The surface covered by this antibody Fv was a patch of strands and surrounding loops on fibroblast growth factor 1 isoform X1 from Anabrus simplex, where aromatic and aliphatic side chains lay among charged ones. Binding was never measured; all structures and outcomes here were computed predictions.

Target: MSTRSCVTVFVLLLSRLCIDRFEFTSGEWPQPVREGNPHFNRRLQLVSETGYYLTILPNGHVKGADEDSDPYTILDVLAAGVGKVKLRGVETGLYLAMDDRGILYGSDDHQDGSTVFIERPFAQYNTYESKEHRGWFVAIRKNGTAKPGPHTKLSQKSTKFLPVRGD

Starting binder: VH: QVQLVQSGAEVKKPGASVKLSCKASGYTFTSHFIHWVRQAPGQSLEWLGWITPNTGYTQYSQKFQDRVTITRDTSARTSYMELSSLRSGDTAVYFCARFATPSPYTPLEYWGKGTLVTVSS VL: DIQMTQSPDSLAVSLGERATINCKSSQSLLYEGVDKDLLAWYQQKPGQPPKVLIYWASNRASGVPDRFSASGSGTDFTLTISSLQAADVAVYYCHQYLEDPWTFGQGTKVEIK

This is the structural model for those sequences.
């Protein structure tokens, strides 16, 4: 039985039915994505606990999409050092980045330090903290818009993402 | 410091094509999208499209998508815009431009001086 | 497509007097990801490319004199020149950069009366 199948079904049920209750019973999620993490896929989607697929649009805008078939939700997760990743939109080749005001955007320049995020587990989810702006997290609001880094906290549902294979 | 240097004026007949260039300097060419915008005499600005210089991904205005092609040569730090099947309504000054920052949430701050394209029979 | 409509089309103002230009978009320009309206104002003089004056509807760009100010949100925006100078004779454009295709107002020509 594949680890992907069990994890996917488990989280989808949580997302639909009892997200808040189930987070406390499950603390046994995979370790943060690191170089060589065996559950890590090259191509995946990141679904926020707020119910949206992290999306990097061709014009560099970042938002949540509510459909899993949207091609701009498919990401490559690339190693960028121990416990660090870059998130690349497969369709456009743009990298998720955070600027000095905490604003998420898609960057054409993958070597910019603004593209590096620290990936850590939080229950069944992962969080993505900006390396350049410690304390600021990737977040998608309940209405599907990106949340600026200064308004983010680990306690929020908006900062928690479930990796889902995007085959 | 940041400069976008555009090619010289062109005179074309209807039905021809024109290919314009925009050479960038003073910054890392691949760090910012390049936009192309035109302005007919006495008229407002009209967006044609943009290109991601690193990956070469393009998006075009629907109005021009059948006739415009935007490309780049990263080693030359140059973007090109080609417009085909020219008509008299394509007479305009064609600009290349770049965002203030790598982020798309800032306006186009750096502009080339523009290239006049005149289409006349 | 987001349509941008300016008023007036032209404006004649005496030196030292206030000039006011309005811009209306066909839909809200608020981007909640930055909590800002993605609206810019440009100045263009003959034979020159546009020069950005205002971004995010109300933020003055670097080096722009403080006689230029702007306000508005959602769909209604205003550019004000508090004391017109000869150097301010130009065409002014509002511009939305929220979504493709990016669109500009038709322009407002400002002249000295």

Binder residues carry H: (heavy chain) or L: (light chain) and are numbered sequentially along each chain; target residues have no prefix. Initially, CDR-H2 met P58, N59, T92 and D108, CDR-H3 lay across H61, I103 and Y105, and CDR-L1 reached V62, R141 and N143. Each design was built on, and compared with, the best so far, called the incumbent.

## Design 1: Two light-chain tyrosines

When L:Y55Q/L:Y97H was introduced, predicted binding weakened. Framework position L:55 made no lasting target contact either way, and L:97 in CDR-L3 only grazed H61 as tyrosine or histidine. The contacts did not explain the loss.

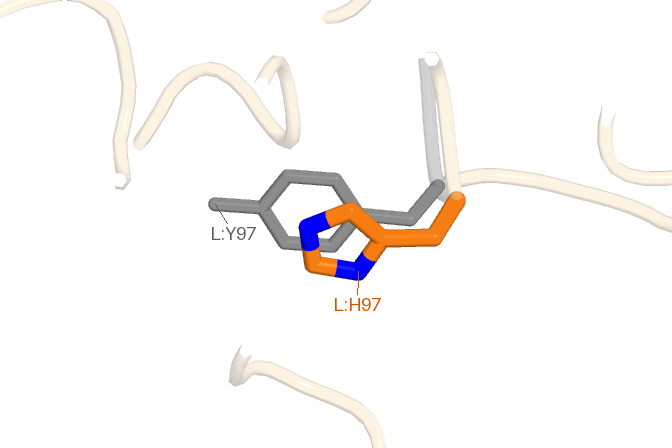
L:Y97H, with no target residue close enough to draw; close-ups show old side chains in gray, new ones in orange and target residues in blue. The close-ups each come from a single predicted structure, whose polar contacts are dashed; some don't hold up in repeat predictions, and the text doesn't count them.

## Design 2: CDR-L3

For modelled binding, L:Y97R/L:D100P was severely detrimental. The original residues had only brushed H61 and N59, yet the variant could not be placed reliably on the target. A buried charge or a backbone constrained by proline might have distorted the loop.

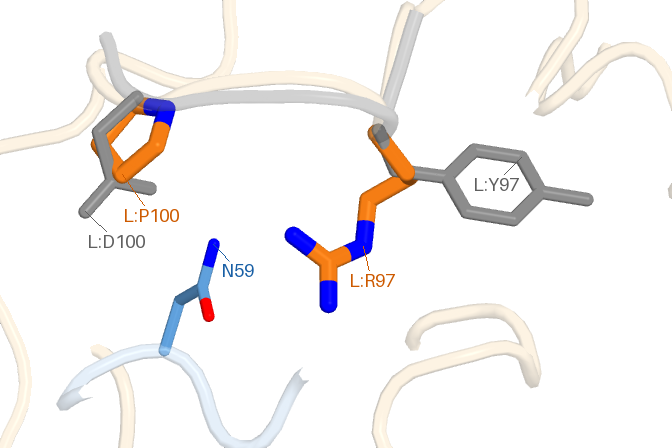
L:Y97R/L:D100P beside target N59.

## Design 3: CDR-H2 at D108

With H:T52S/H:N54S, predicted binding suffered greatly. H:T52 had rested against D108, while H:N54 had both packed and hydrogen-bonded there. No dependable complex emerged with the serines, suggesting that small polar groups alone could not reproduce this fit.

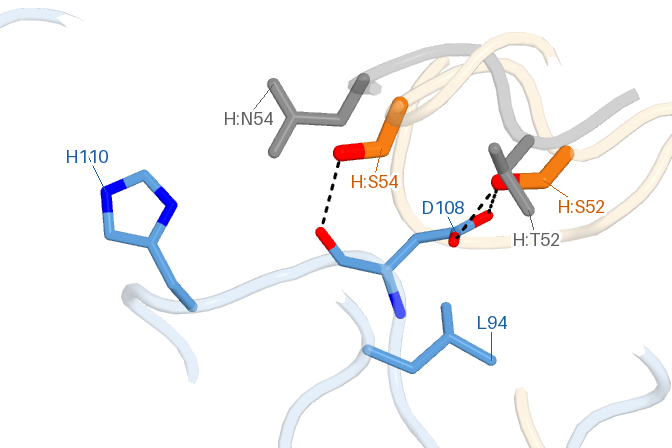
H:T52S/H:N54S with target L94, D108 and H110.

## Design 4: Larger aliphatic side chains

Introducing H:S103I/H:P104L/L:E32L sharply weakened predicted binding and left the binder's position uncertain. In CDR-H3, H:S103 had lain against Y105, and H:P104 against N59, G60, H61 and Y105. In CDR-L1, L:E32 had hydrogen-bonded to N143 and, through its backbone, to R141. The substitutions removed a rigid ring and polar groups together, so none could be singled out.

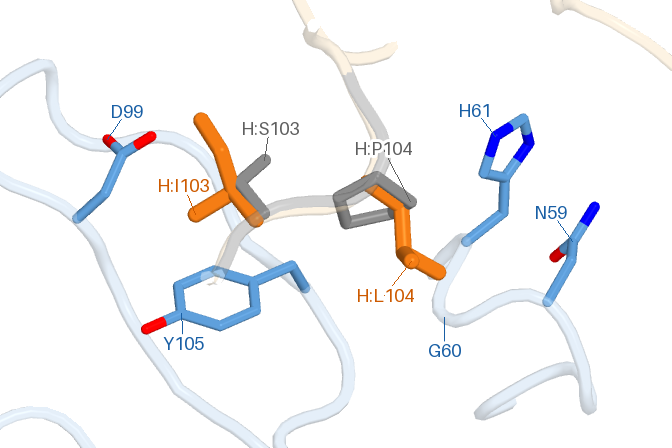
H:S103I/H:P104L laid onto the earlier design's pose, with target N59, G60, H61, D99 and Y105.

## Design 5: Heavy position 57

As far as predicted binding went, H:Y57R was beneficial. The CDR-H2 tyrosine had packed against P58 and T92. Arginine gave up P58, kept T92 and hydrogen-bonded to the backbone of E91 and T92. Its long side chain, tipped with hydrogen-bond donors, probably suited the exposed carbonyls of this loop. This design became the incumbent.

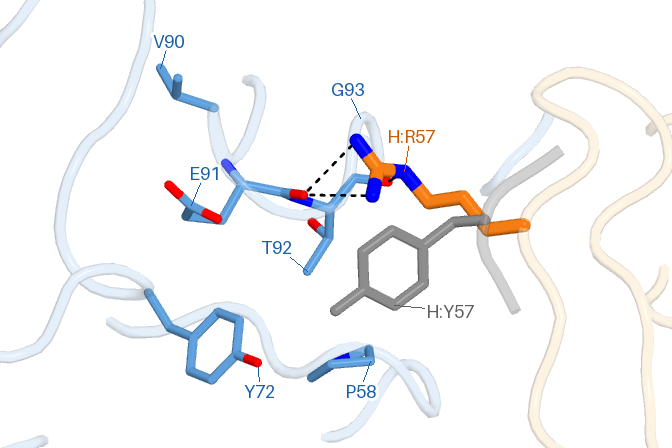
H:Y57R with target P58, E91, T92 and neighbouring residues.

## Design 6: Two heavy-chain threonines

With H:T30E/H:T106D, computed binding improved. Position H:30 in CDR-H1 skimmed D108 and D109 both before and after. In CDR-H3, H:T106 had lacked a stable partner, whereas aspartate formed a salt bridge with R101. That charge pair was the likelier source of the gain, although it was not tested alone. Both substitutions joined H:Y57R in the incumbent.

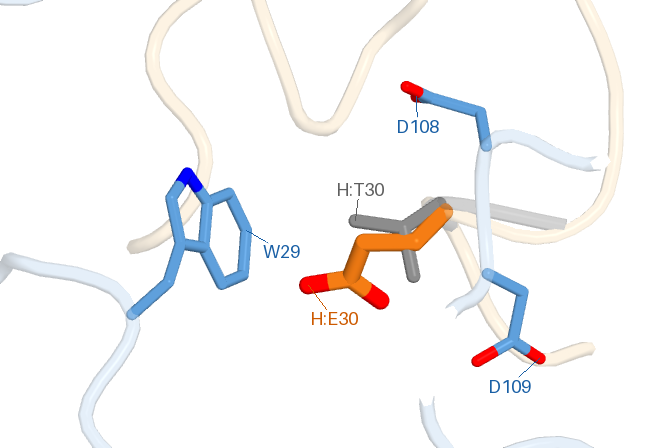
H:T30E near target W29, D108 and D109, with the old binder laid onto the new pose.

## Design 7: CDR-H1

When H:E30L/H:F33M entered the incumbent, predicted binding fell steeply. H:L30 gained a backbone-to-backbone hydrogen bond with D109, but H:M33 kept only N59 of the phenylalanine's partners, losing L94. H:R57 also lost its bond to the T92 backbone. A flexible methionine may have filled the space less well than a flat ring.

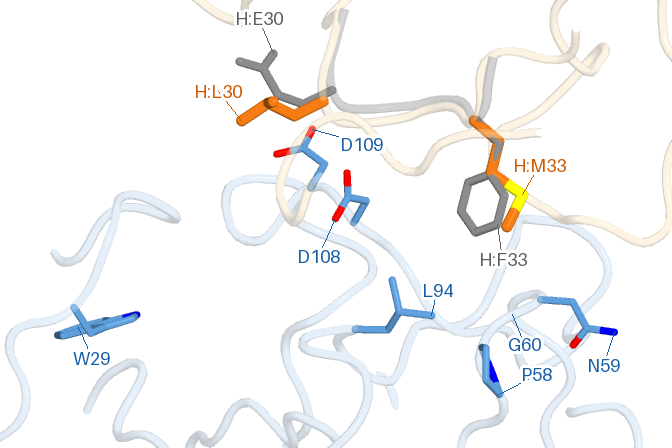
H:E30L/H:F33M with target N59, L94, D108 and D109.

## Design 8: Three CDRs

In terms of predicted binding, H:E109A/L:K36E/L:N59T was roughly neutral. These positions, in CDR-H3, CDR-L1 and CDR-L2 respectively, had no persistent target contact before or after, consistent with the tolerance of charge changes there. The incumbent was retained.

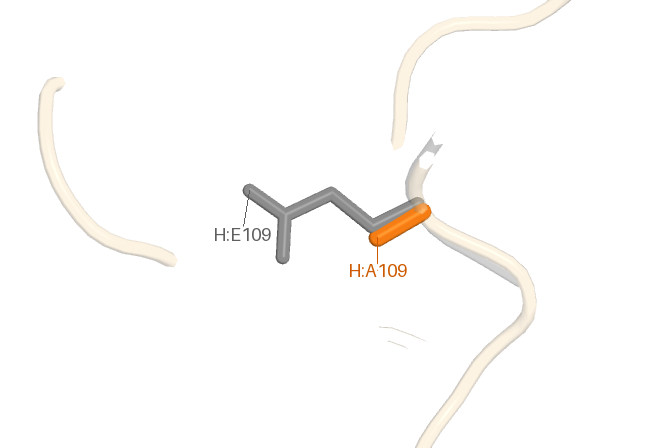
H:E109A, with no target residue close enough to draw.

## Design 9: Alanine and aspartate

With H:T52A/L:L98D, modelled binding suffered badly. Alanine still touched D108, position L:98 in CDR-L3 remained at the fringe of H61, and H:T55 gained packing against G93. The contacts offered little explanation; losing threonine's branched shape or adding a charge to CDR-L3 could each have mattered.

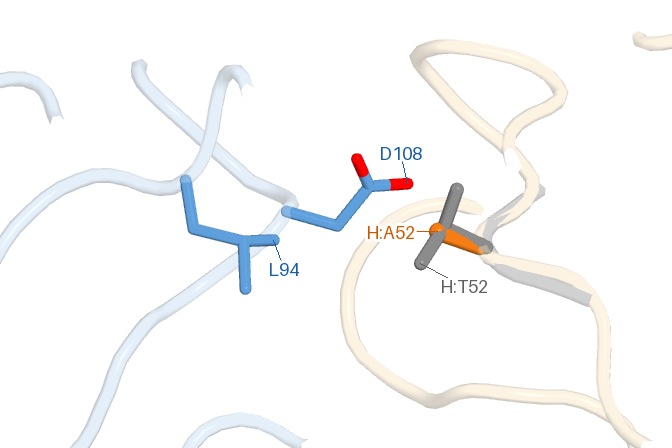
H:T52A with target L94 and D108.

## Design 10: Around D108 and D109

Introducing H:E30V/H:N54V/H:T55H weakened predicted binding. H:V30 packed against D109, H:H55 preserved the threonine's bonds to D108, and H:S31, H:T52 and H:P53 gained contacts with these aspartates. However, H:V54 could not make the asparagine's side-chain hydrogen bonds to H110 and the D108 backbone. That loss may have outweighed the additions.

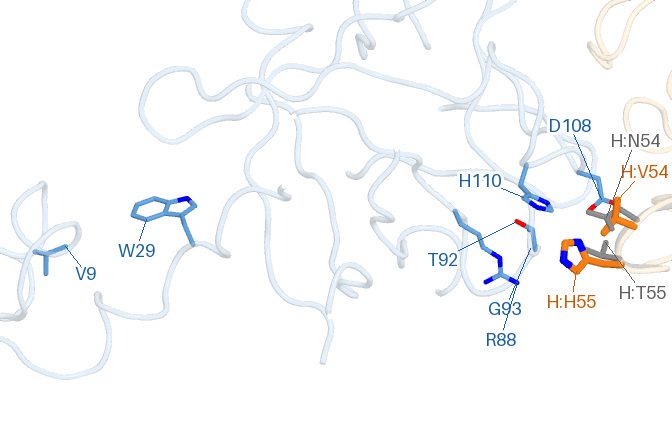
H:N54V/H:T55H with target T92, G93, D108 and H110.

## Design 11: CDR-H2 and CDR-H3

For predicted binding, H:T52Y/H:S103K/H:D106W was strongly detrimental, and no trustworthy arrangement was found. Tyrosine added bulk where threonine had met D108, lysine replaced a serine lightly touching D99, R101 and Y105, and tryptophan removed the charge paired with R101. Crowding and the lost salt bridge were both plausible causes.

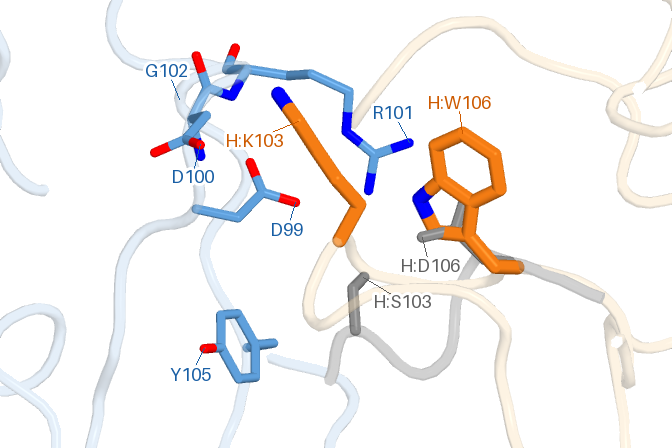
H:S103K/H:D106W laid onto the earlier design's pose, with target D99, R101 and Y105.

## Design 12: Heavy positions 103 and 106

With H:S103Y/H:D106I, computed binding suffered heavily, again without a reliable pose. Isoleucine could not replace aspartate's salt bridge to R101, and tyrosine demanded more room than serine beside Y105. Enlarging H:103 had repeatedly accompanied large losses, though always alongside other substitutions.

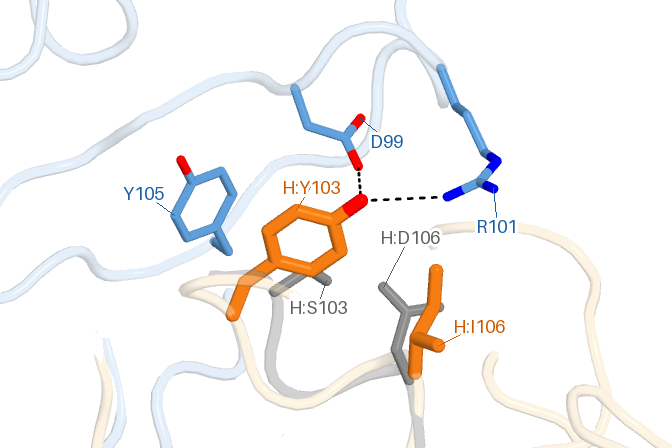
H:S103Y/H:D106I with target D99, R101 and Y105.

## Design 13: Heavy position 52

When H:T52S was introduced alone, predicted binding weakened greatly. Serine hydrogen-bonded to D108 where threonine had packed, and H:F33 and H:R57 picked up contacts. But H:N54 lost its backbone bond to D108, and H:T55 lost both backbone and side-chain bonding there. Threonine's methyl group apparently helped hold the loop in register around the aspartate. This substitution might by itself have accounted for design 3, and a need for threonine's shape also fitted the alanine and tyrosine results.

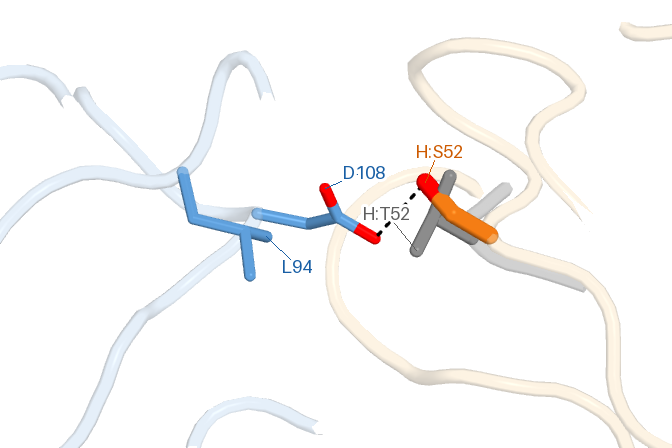
H:T52S with target L94 and D108.

## Design 14: Light position 31 and two others

As far as modelled binding went, H:E109A/L:Y31E/L:N59T was beneficial. H:A109 and L:T59 stayed clear of the target, like their predecessors. In CDR-L1, L:Y31 had packed on H61 and hydrogen-bonded to the V62 backbone, while glutamate merely grazed H61 and K63. Because the other substitutions had appeared in the neutral design 8, L:Y31E was the likeliest contributor, though it was never isolated. Direct contacts did not explain the gain; attraction to K63 was one possibility. All three were carried forward.

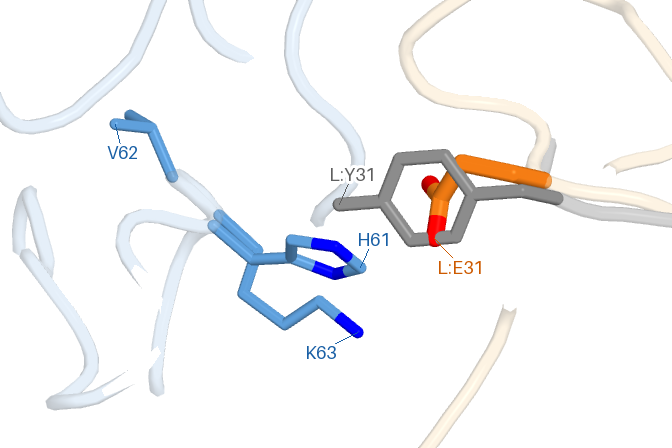
L:Y31E with target H61, V62 and K63.

## Design 15: Around P58

With H:F33Y/H:R57I/L:D100G, predicted binding suffered. H:Y33 hydrogen-bonded to the backbone of P58 and G60 and kept N59, but lost L94. H:I57 still packed on T92 without arginine's backbone bonds, and H:S103 lost its packing on Y105. Position L:100 had no lasting contact either way. The losses at L94 and the E91–T92 loop echoed design 7 and plausibly outweighed the new bonds.

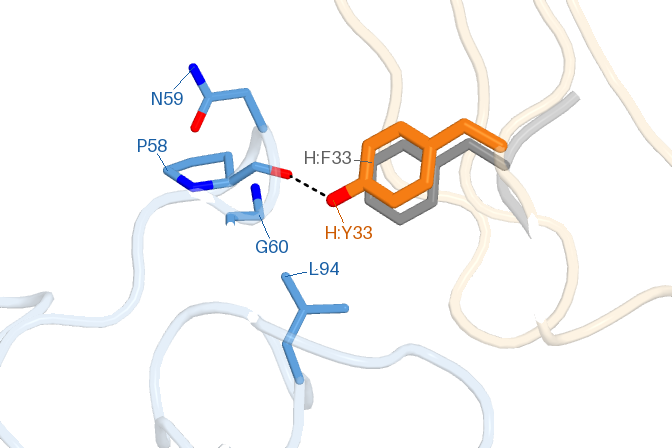
H:F33Y with target P58, N59, G60 and L94.

## The resulting binder

Design 14 was the best overall, combining H:T30E/H:Y57R/H:T106D/H:E109A/L:Y31E/L:N59T. It was predicted to bind far better than the starting Fv, with a confidently modelled interface.

Final binder: VH: QVQLVQSGAEVKKPGASVKLSCKASGYTFESHFIHWVRQAPGQSLEWLGWITPNTGRTQYSQKFQDRVTITRDTSARTSYMELSSLRSGDTAVYFCARFATPSPYDPLAYWGKGTLVTVSS VL: DIQMTQSPDSLAVSLGERATINCKSSQSLLEEGVDKDLLAWYQQKPGQPPKVLIYWASTRASGVPDRFSASGSGTDFTLTISSLQAADVAVYYCHQYLEDPWTFGQGTKVEIK

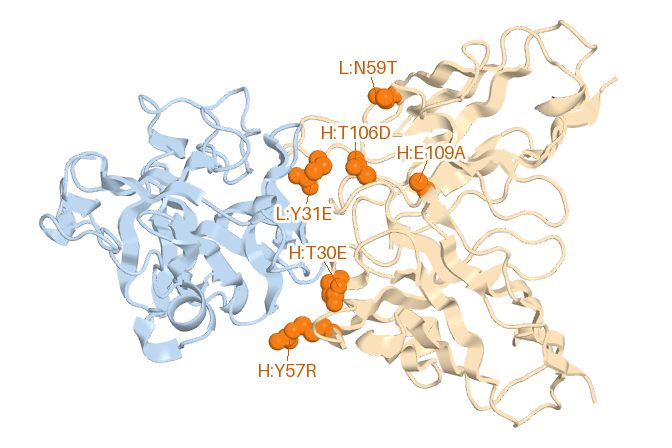
The whole final complex, with the target pale blue, the binder pale orange and side chains differing from the start as orange spheres.

The predictions favored a closely fitted CDR-H2 around D108, with threonine at H:52, asparagine at H:54 and hydrogen bonding from H:55. They favored arginine at H:57 for the E91–T92 backbone and, on evidence from combined substitutions, phenylalanine at H:33 against N59 and L94, aspartate at H:106 opposite R101, and glutamate at L:31 near K63.

Compact H:P102, H:S103 and H:P104 covered Y105, while L:E32 hydrogen-bonded to R141 and N143. Other contacts went untested: H:W50 on P58 and N59, H:Y105 on H61 and I103, L:V34 on I103, L:W56 on R101 and I103, and the salt bridge between L:D35 and R141.

The predictions argued most directly against replacing H:T52, even with serine. They also disfavored designs that enlarged H:103, made H:54, H:57 or H:106 hydrophobic, or altered CDR-L3. Extra contacts did not compensate when the interactions around D108, L94 and T92 were disturbed.